# Changes to a helical minibinder against fowlpox FPV008/FPV253

Our target was the putative C-type lectin protein FPV008/FPV253 from Fowlpox virus, and the sequence used may represent one domain of it.

Target sequence: MPILLKKQVSEVSCYAITVLGILCLILFTILVVVTCKWYYAFPYFSKVCPDEWIGYNSKCYYFTINETNWNDSKKLCDVMDSSLIRFDNIETLNFVSRYGKGSYWIDINQNRKIPGINFSLYYEQGVNDICLLFDTSNIIEMSCIFHERTICVKEDRYTHWYTEYMR

The site spanned strands, loops and some helix, with hydrophobic side chains lying among polar and acidic ones. Against it sat a minibinder of 74 residues.

Starting binder sequence: SKKMMIEMMMKELKEIRDGYKFMVAMNFKMLKEAAENGDDDEVDEAFERINEYDRIVEEIQREMNALKEELERQ

Co-folded model of the target and the binder:
Amino acid sequence: MPILLKKQVSEVSCYAITVLGILCLILFTILVVVTCKWYYAFPYFSKVCPDEWIGYNSKCYYFTINETNWNDSKKLCDVMDSSLIRFDNIETLNFVSRYGKGSYWIDINQNRKIPGINFSLYYEQGVNDICLLFDTSNIIEMSCIFHERTICVKEDRYTHWYTEYMR
Amino acid sequence: SKKMMIEMMMKELKEIRDGYKFMVAMNFKMLKEAAENGDDDEVDEAFERINEYDRIVEEIQREMNALKEELERQ
């Protein structure tokens, strides 16, 4: 009786130690994998914007030197995985007014509104191809065929990463 | 030199184009004012002037592009 109980306790102890050892290896492996995925998924940015792009308020701005018509300006931004600038708020308009000198093509959202700006002129596209130009601190109507500089806009790398992985 | 002549011609064409840019901008401003006053005749006339200026600017741009290509061959 005592010998059988002692042997069975020894077998249970060996099994318990083996199970705990395996569980610790599994948990350690999971921890290493999770930590490595977090480390490589977490952004190590030396810069949040590409070279020659200007960072402002979670976005990157590219001010071109070359001039082109409005349609080609829009295509240029698309090629750079960006979009033609839109003035969705007054802060962006003030930033461009202080930083960008000269005239630039702009886009307008589907509502044809610029927040904080009373933009009252509305014309249908296709009659005379009316486009919008940012000139110094004003938004004016201009023919789309003129050659003007371009401002391309995209999310900075941190904001893009956060949107992609943390939401 | 031929290169300098081409560059001077391109500069002159750019200045002429910029003059039409100013005229187009003024005509859009007049068009907006006419539309606000309900003057449909002035709106139509402003569009006609803008269309004429746009045709001229397109011709100038074609000439500048041709000169730019010739300059690159130099």

At the outset, the binder's first helix laid K21, V24 and F28 across a patch formed by target I130, E141, M142 and F146. Binder R17 and K21 made salt bridges with target E67 and E148, respectively, and binder K32 rested against target L121. From the second helix, D54, V57 and Q61 met the target stretch from S143 to H147.

All structures and shifts in binding here came from computer predictions, and none was measured. Each mutant was built on, and compared with, the best design up to that point, which we will call the working design.

1. V24T, in the first helix, was predicted to weaken binding. Valine had sat against target M142 and F146, and threonine touched the same pair. The two side chains are similar in shape, but threonine trades a methyl group for a hydroxyl, so the likely cost was placing a polar group against a greasy surface. We kept the valine.

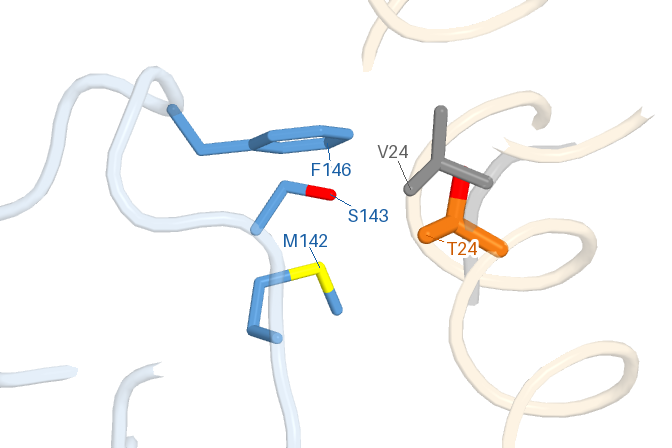
V24T beside target M142, S143 and F146, with the old side chain in gray, the new one in orange and target residues in blue. Here and below, any dashes link polar atoms that lie close in one sampled model; the discussion ignores those that don't recur across predictions.

2. The prediction for I50H was that it probably weakened binding. This second-helix isoleucine had only grazed target S143, whereas histidine leaned on target V127 and hydrogen bonded to D129. Those added contacts did not explain the result, and the change was set aside.

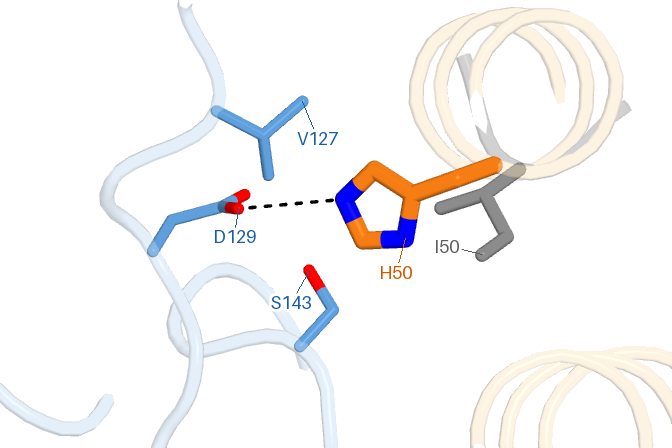
I50H with target V127, D129 and S143, the old binder overlaid on the new pose.

3. K32L was predicted to weaken binding severely. Lysine had reached from the first helix to target L121, but with leucine the binder could no longer be placed reliably on the target. You might expect one leucine to suit another, yet the position seemed to need something lysine offered, perhaps its reach or its charged tip. Lysine stayed.

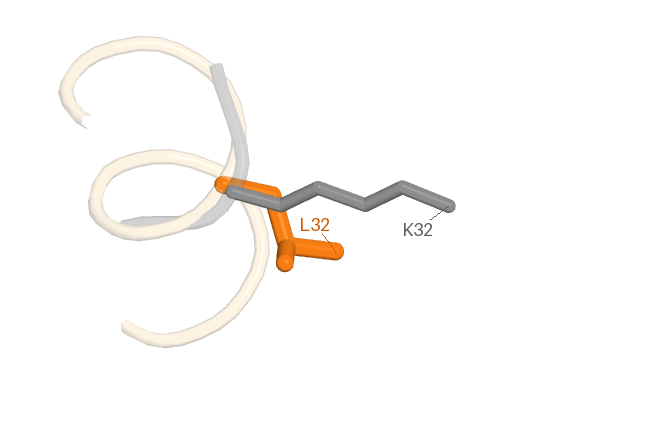
K32L with the old binder overlaid on the new pose and no target residue near enough to draw.

4. D54I left predicted binding about where it was. In the second helix, aspartate had hydrogen bonded to target S143 and touched I145, while isoleucine met target F146 instead. Elsewhere, binder K32 and F47 gained contacts as V24 and F28 lost some. The gains and losses may have balanced in this setting, and the change was not kept.

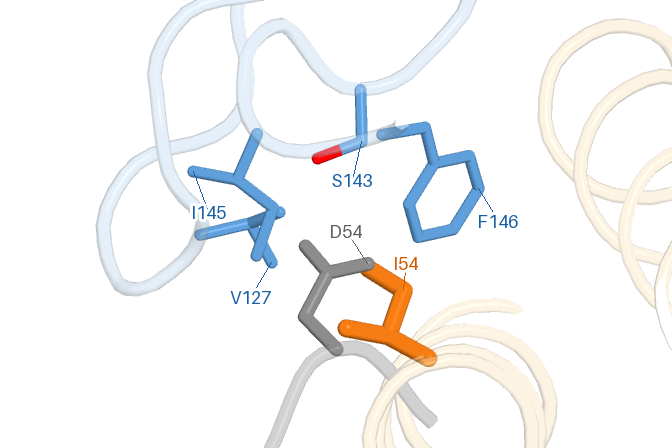
D54I among target V127, S143, I145 and F146.

5. With R17L, binding was predicted to strengthen greatly. Arginine's salt bridge to target E67 disappeared, and leucine only brushed target F146. But look at the rest of the binder: K14, a turn away in the first helix, took over the bridge to E67, K21 gained a hydrogen bond to target S103, and Q61 gained one to the backbone of target I145. Removing the long arginine may have let these residues settle more favorably. This mutant became the working design.

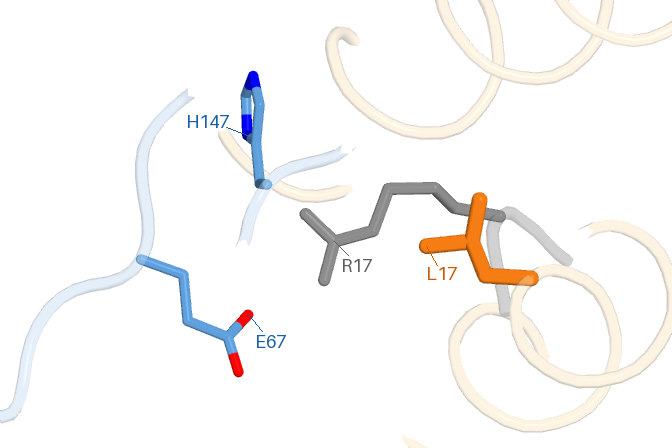
R17L shown with target E67 and H147.

6. K21M was predicted to weaken binding sharply. Lysine had lain along target M142 and F146 while forming a hydrogen bond to S103 and a salt bridge with E148. With methionine, no dependable arrangement of the complex emerged. Methionine can imitate lysine's hydrocarbon stem but lacks its amino group, which suggests that the polar contacts mattered. We retained K21.

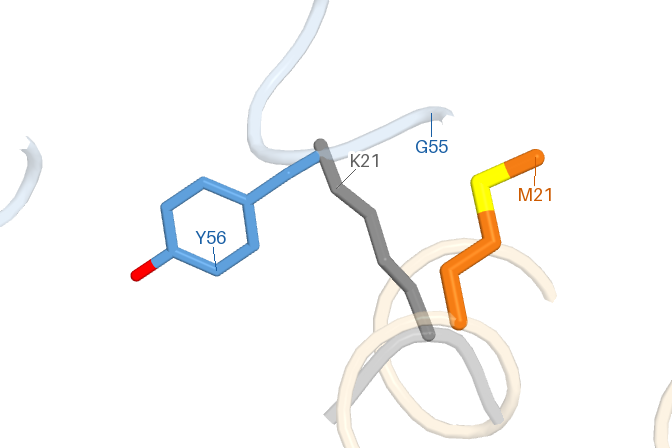
K21M with target G55 and Y56, the old binder superimposed on the new pose.

7. E58V made no appreciable difference to predicted binding. Glutamate and valine both rested against target I145 from the second helix, so the acidic group appeared dispensable for that contact. Binder K32 exchanged a salt bridge with target E141 for a hydrogen bond to the backbone of target S120. The working design stood.

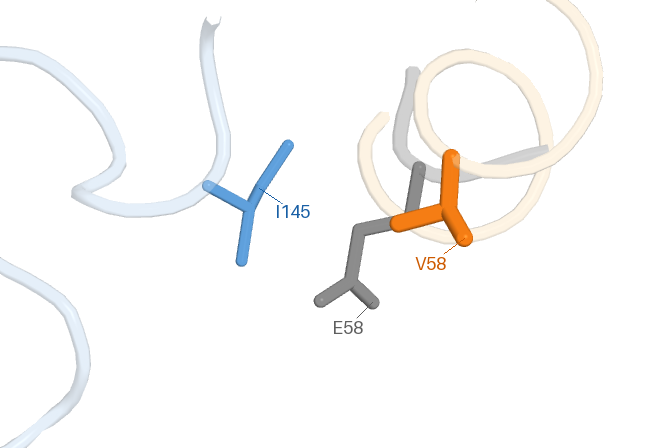
E58V next to target I145.

8. A35K was predicted to strengthen binding slightly. Toward the end of the first helix, alanine had touched target I117, and the longer lysine formed a salt bridge with target E124. A modest gain would fit a charge pair at the edge of an interface, where water competes for both partners. The working design now carried R17L+A35K.

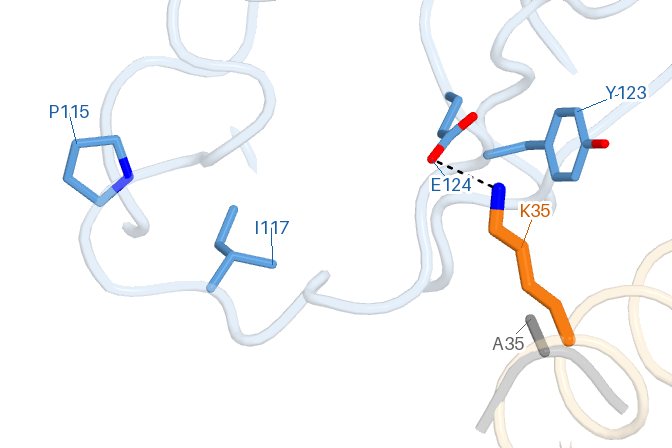
A35K with target P115, I117, Y123 and E124.

9. Predicted binding held steady with V43A. Neither side chain made a consistent contact with the target from this second-helix position, which may be why trimming it mattered little. Binder L31 and K32 picked up contacts, while K35 lost its bridge to target E124 and F47 parted from target V127. The change was not carried forward.

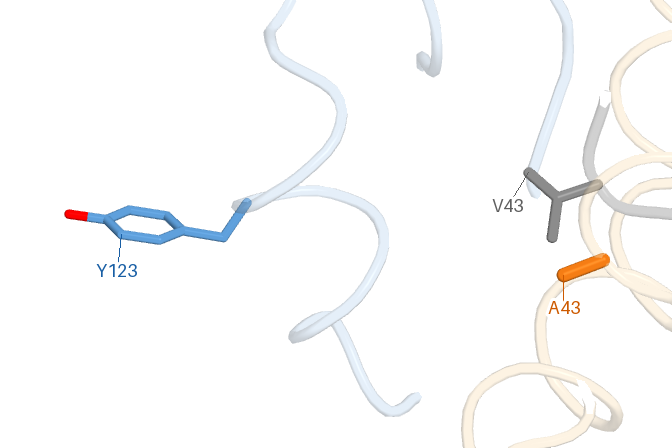
V43A shown with target Y123.

10. F28Y was predicted neither to strengthen nor to weaken binding noticeably. Tyrosine preserved the first-helix ring's contacts with target I130, E141 and M142 and added a hydrogen bond to S143. That bond may only have repaid the cost of taking a hydroxyl out of water, or offset the accompanying loss of binder K35's salt bridge. Phenylalanine remained.

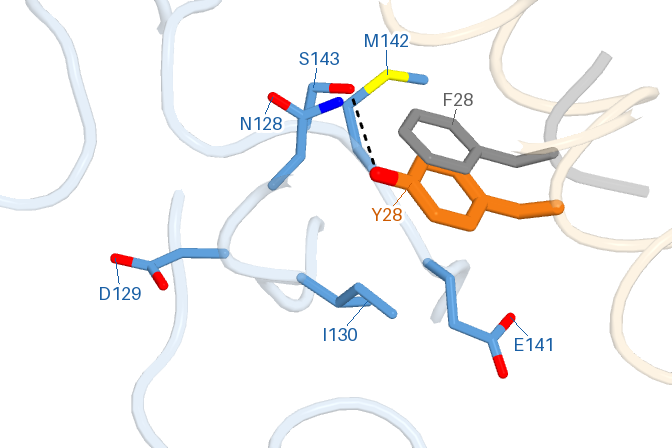
F28Y among target N128, D129, I130, E141, M142 and S143.

11. For Q61W, binding was predicted to weaken. From the second helix, glutamine had hydrogen bonded to the target loop at the I145 backbone and at H147, and had lain against F146 and H147. Tryptophan retained only a contact with target H147. Its bulky, rigid ring plausibly fitted this loop poorly, and we kept glutamine.

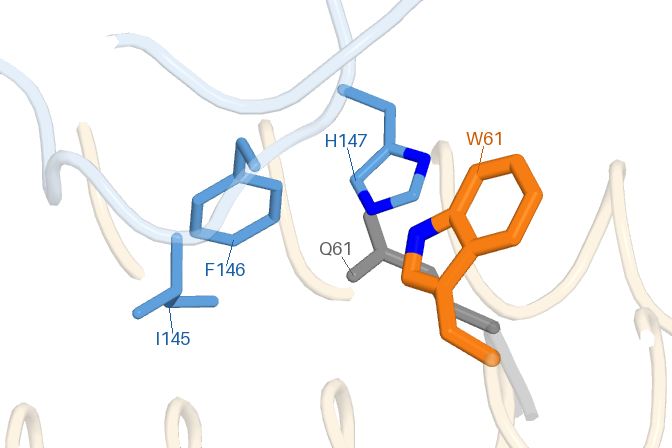
Q61W beside target I145, F146 and H147.

12. A25W had little effect on predicted binding. Alanine in the first helix had scarcely reached target I140, E141 and M142, and tryptophan settled against I140. There appeared to be room for a large ring here, but filling it brought no net benefit, so alanine stayed.

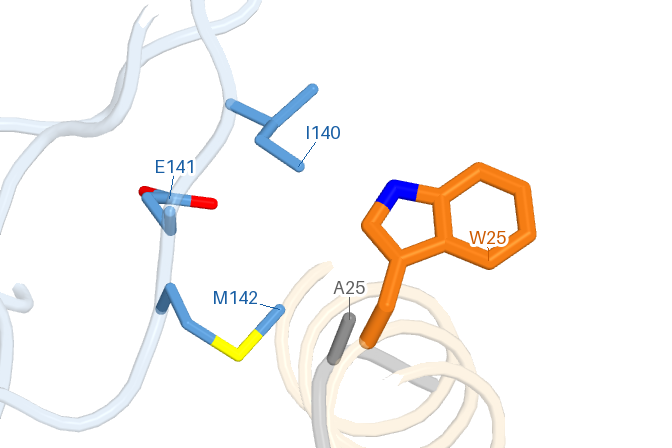
A25W with target I140, E141 and M142.

13. K35V was predicted to weaken binding a little. The salt bridge to target E124 was lost, and the short, uncharged valine found no lasting partner on the target. Together with the earlier gain over alanine, this pointed to a small benefit from a long, positive side chain, and lysine was retained.

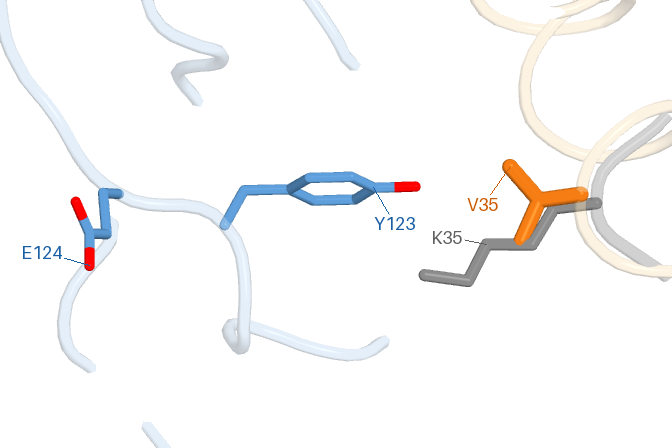
K35V near target Y123 and E124.

14. K32W was predicted to weaken binding. In the working design, lysine lay against target L121 and formed a salt bridge with E141. Tryptophan instead touched target N118 and hydrogen bonded to the backbone of F119, and binder K35 lost its own bridge too. As with leucine, a hydrophobic replacement fared worse, suggesting that a flexible stem with a positive tip suited this spot. K32 stayed.

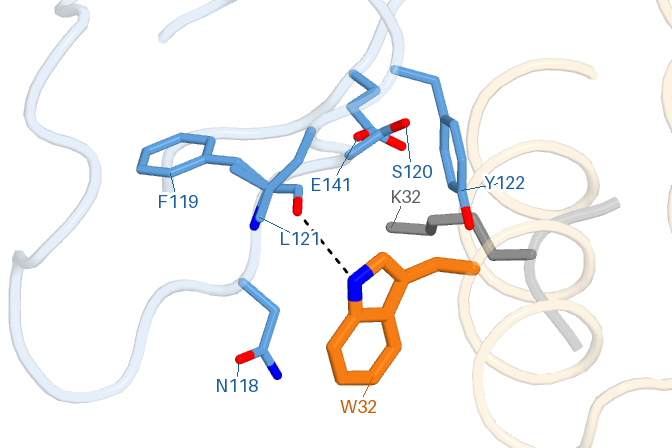
K32W among target N118, F119, S120, L121, Y122 and E141.

15. With Q61D, binding was again predicted to weaken. Aspartate only skimmed target I145 and H147, giving up both glutamine's hydrogen bonds and its close fit against the loop. It was probably too short to fill the space, and its charge may have been unwelcome near backbone carbonyls. The working design was unchanged.

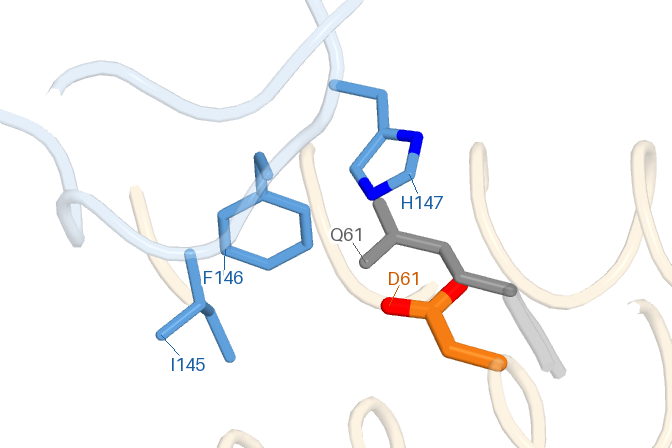
Q61D beside target I145, F146 and H147.

16. D54I, now made on top of R17L+A35K, was predicted to weaken binding greatly. Isoleucine touched target S143 and I145 but could not supply aspartate's hydrogen bond to S143. Binder K21 also lost its bond to target S103, and binder K35 its bridge to target E124. Recall that the same change was neutral in the starting design, where isoleucine found target F146. The intervening changes may have favored a pose that relied more on aspartate, so tolerance in one background need not transfer to another. We kept D54.

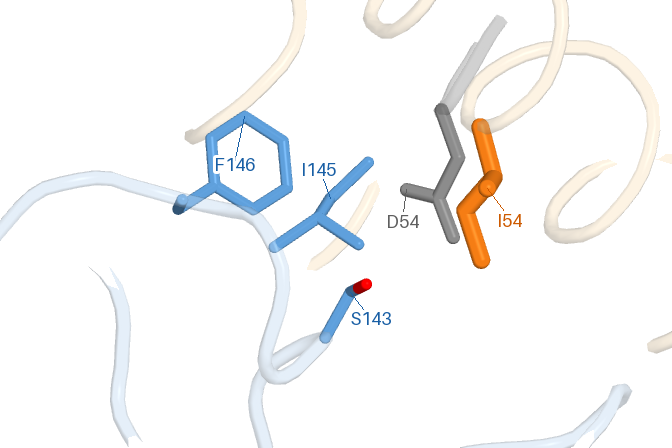
D54I with target S143, I145 and F146.

17. N65S was predicted to strengthen binding by a small margin. Late in the second helix, both asparagine and serine made only glancing contact with target H147, so the contacts offered no explanation. The change was kept, making the working design R17L+A35K+N65S.

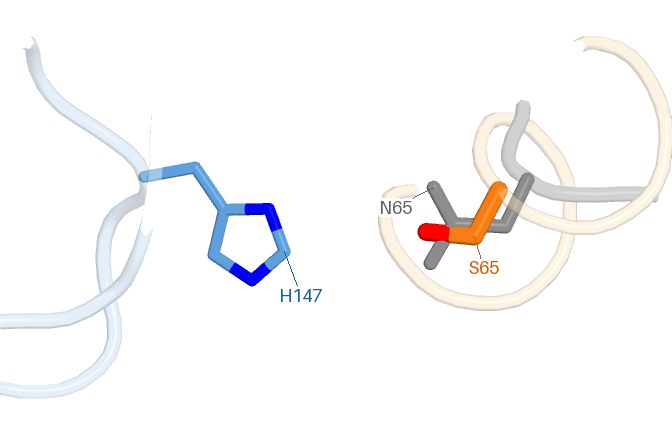
N65S near target H147.

18. Q61L left predicted binding essentially unchanged. Leucine rested on target H147 but made none of glutamine's hydrogen bonds to the loop. Losing those bonds was therefore unlikely to be the whole reason tryptophan and aspartate fared poorly. A medium-sized, uncharged side chain may have been what counted, although this mutant also carried N65S. Glutamine remained.

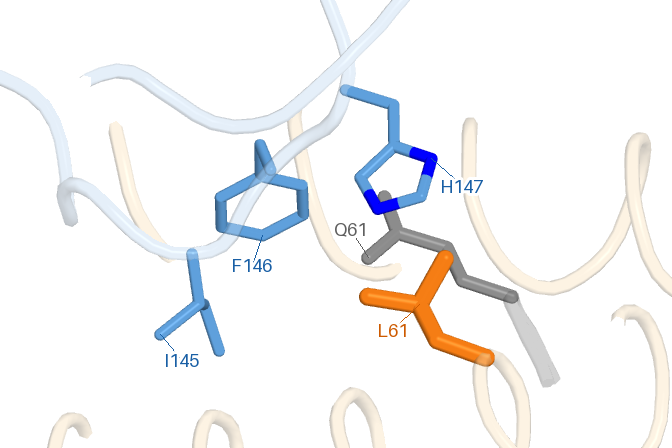
Q61L beside target I145, F146 and H147.

19. F28W was predicted to weaken binding slightly. Tryptophan still met target I130, E141 and M142, lost L121, reached V127 and D129, and made hydrogen bonds involving Y123 and S143. The wider set of contacts did not account for the decline, though the larger ring may have fitted less comfortably than phenylalanine or tyrosine. We kept F28.

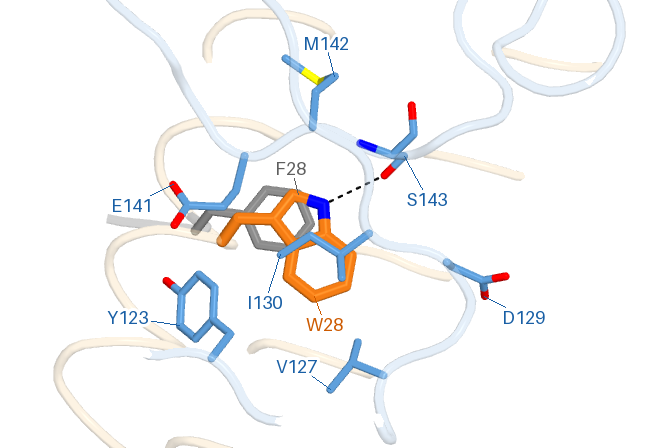
F28W among target Y123, V127, D129, I130, E141, M142 and S143.

The best design overall was R17L+A35K+N65S. It had a confidently modelled interface and was predicted to bind far more strongly than the starting design, with R17L providing the largest step.

Final binder sequence: SKKMMIEMMMKELKEILDGYKFMVAMNFKMLKEAKENGDDDEVDEAFERINEYDRIVEEIQREMSALKEELERQ

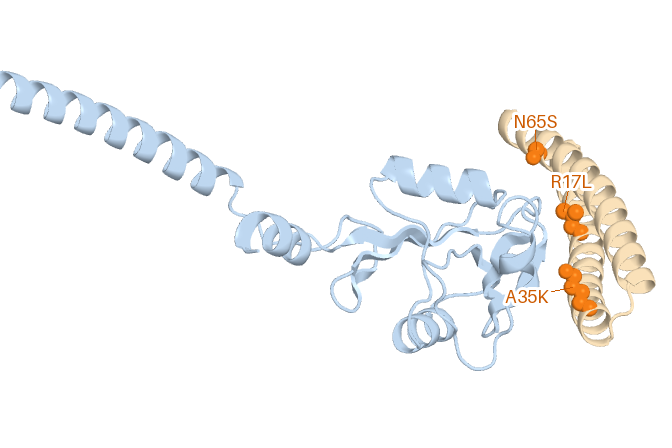
The whole final complex, with the target in pale blue, the binder in pale orange and side chains that differ from the start as orange spheres.

So what did this target want from a binder? The predictions favored a hydrophobic center on the first helix, with V24 against target M142 and F146, and phenylalanine or tyrosine at binder position 28 over target I130, E141 and M142. Around that center they favored lysines facing the target's glutamates. Binder K21 and K32, paired with target E148 and E141, were costly to replace, while binder K35 opposite target E124 added a little. Leucine was much preferred to arginine at binder position 17, where it left target E67 to binder K14.

On the second helix, the predictions favored D54 hydrogen bonding to target S143, at least once R17L+A35K was present, and a medium-sized, uncharged residue at position 61 against target H147. Serine had a slight, unexplained edge at binder position 65, and the changes tried at 25, 43 and 58 mattered little. The things to avoid in the binder, by these predictions, were a polar group at 24, hydrophobic replacements for the lysines at 21, 32 and 35, an oversized ring at 28 or 61, aspartate at 61, and probably histidine at 50.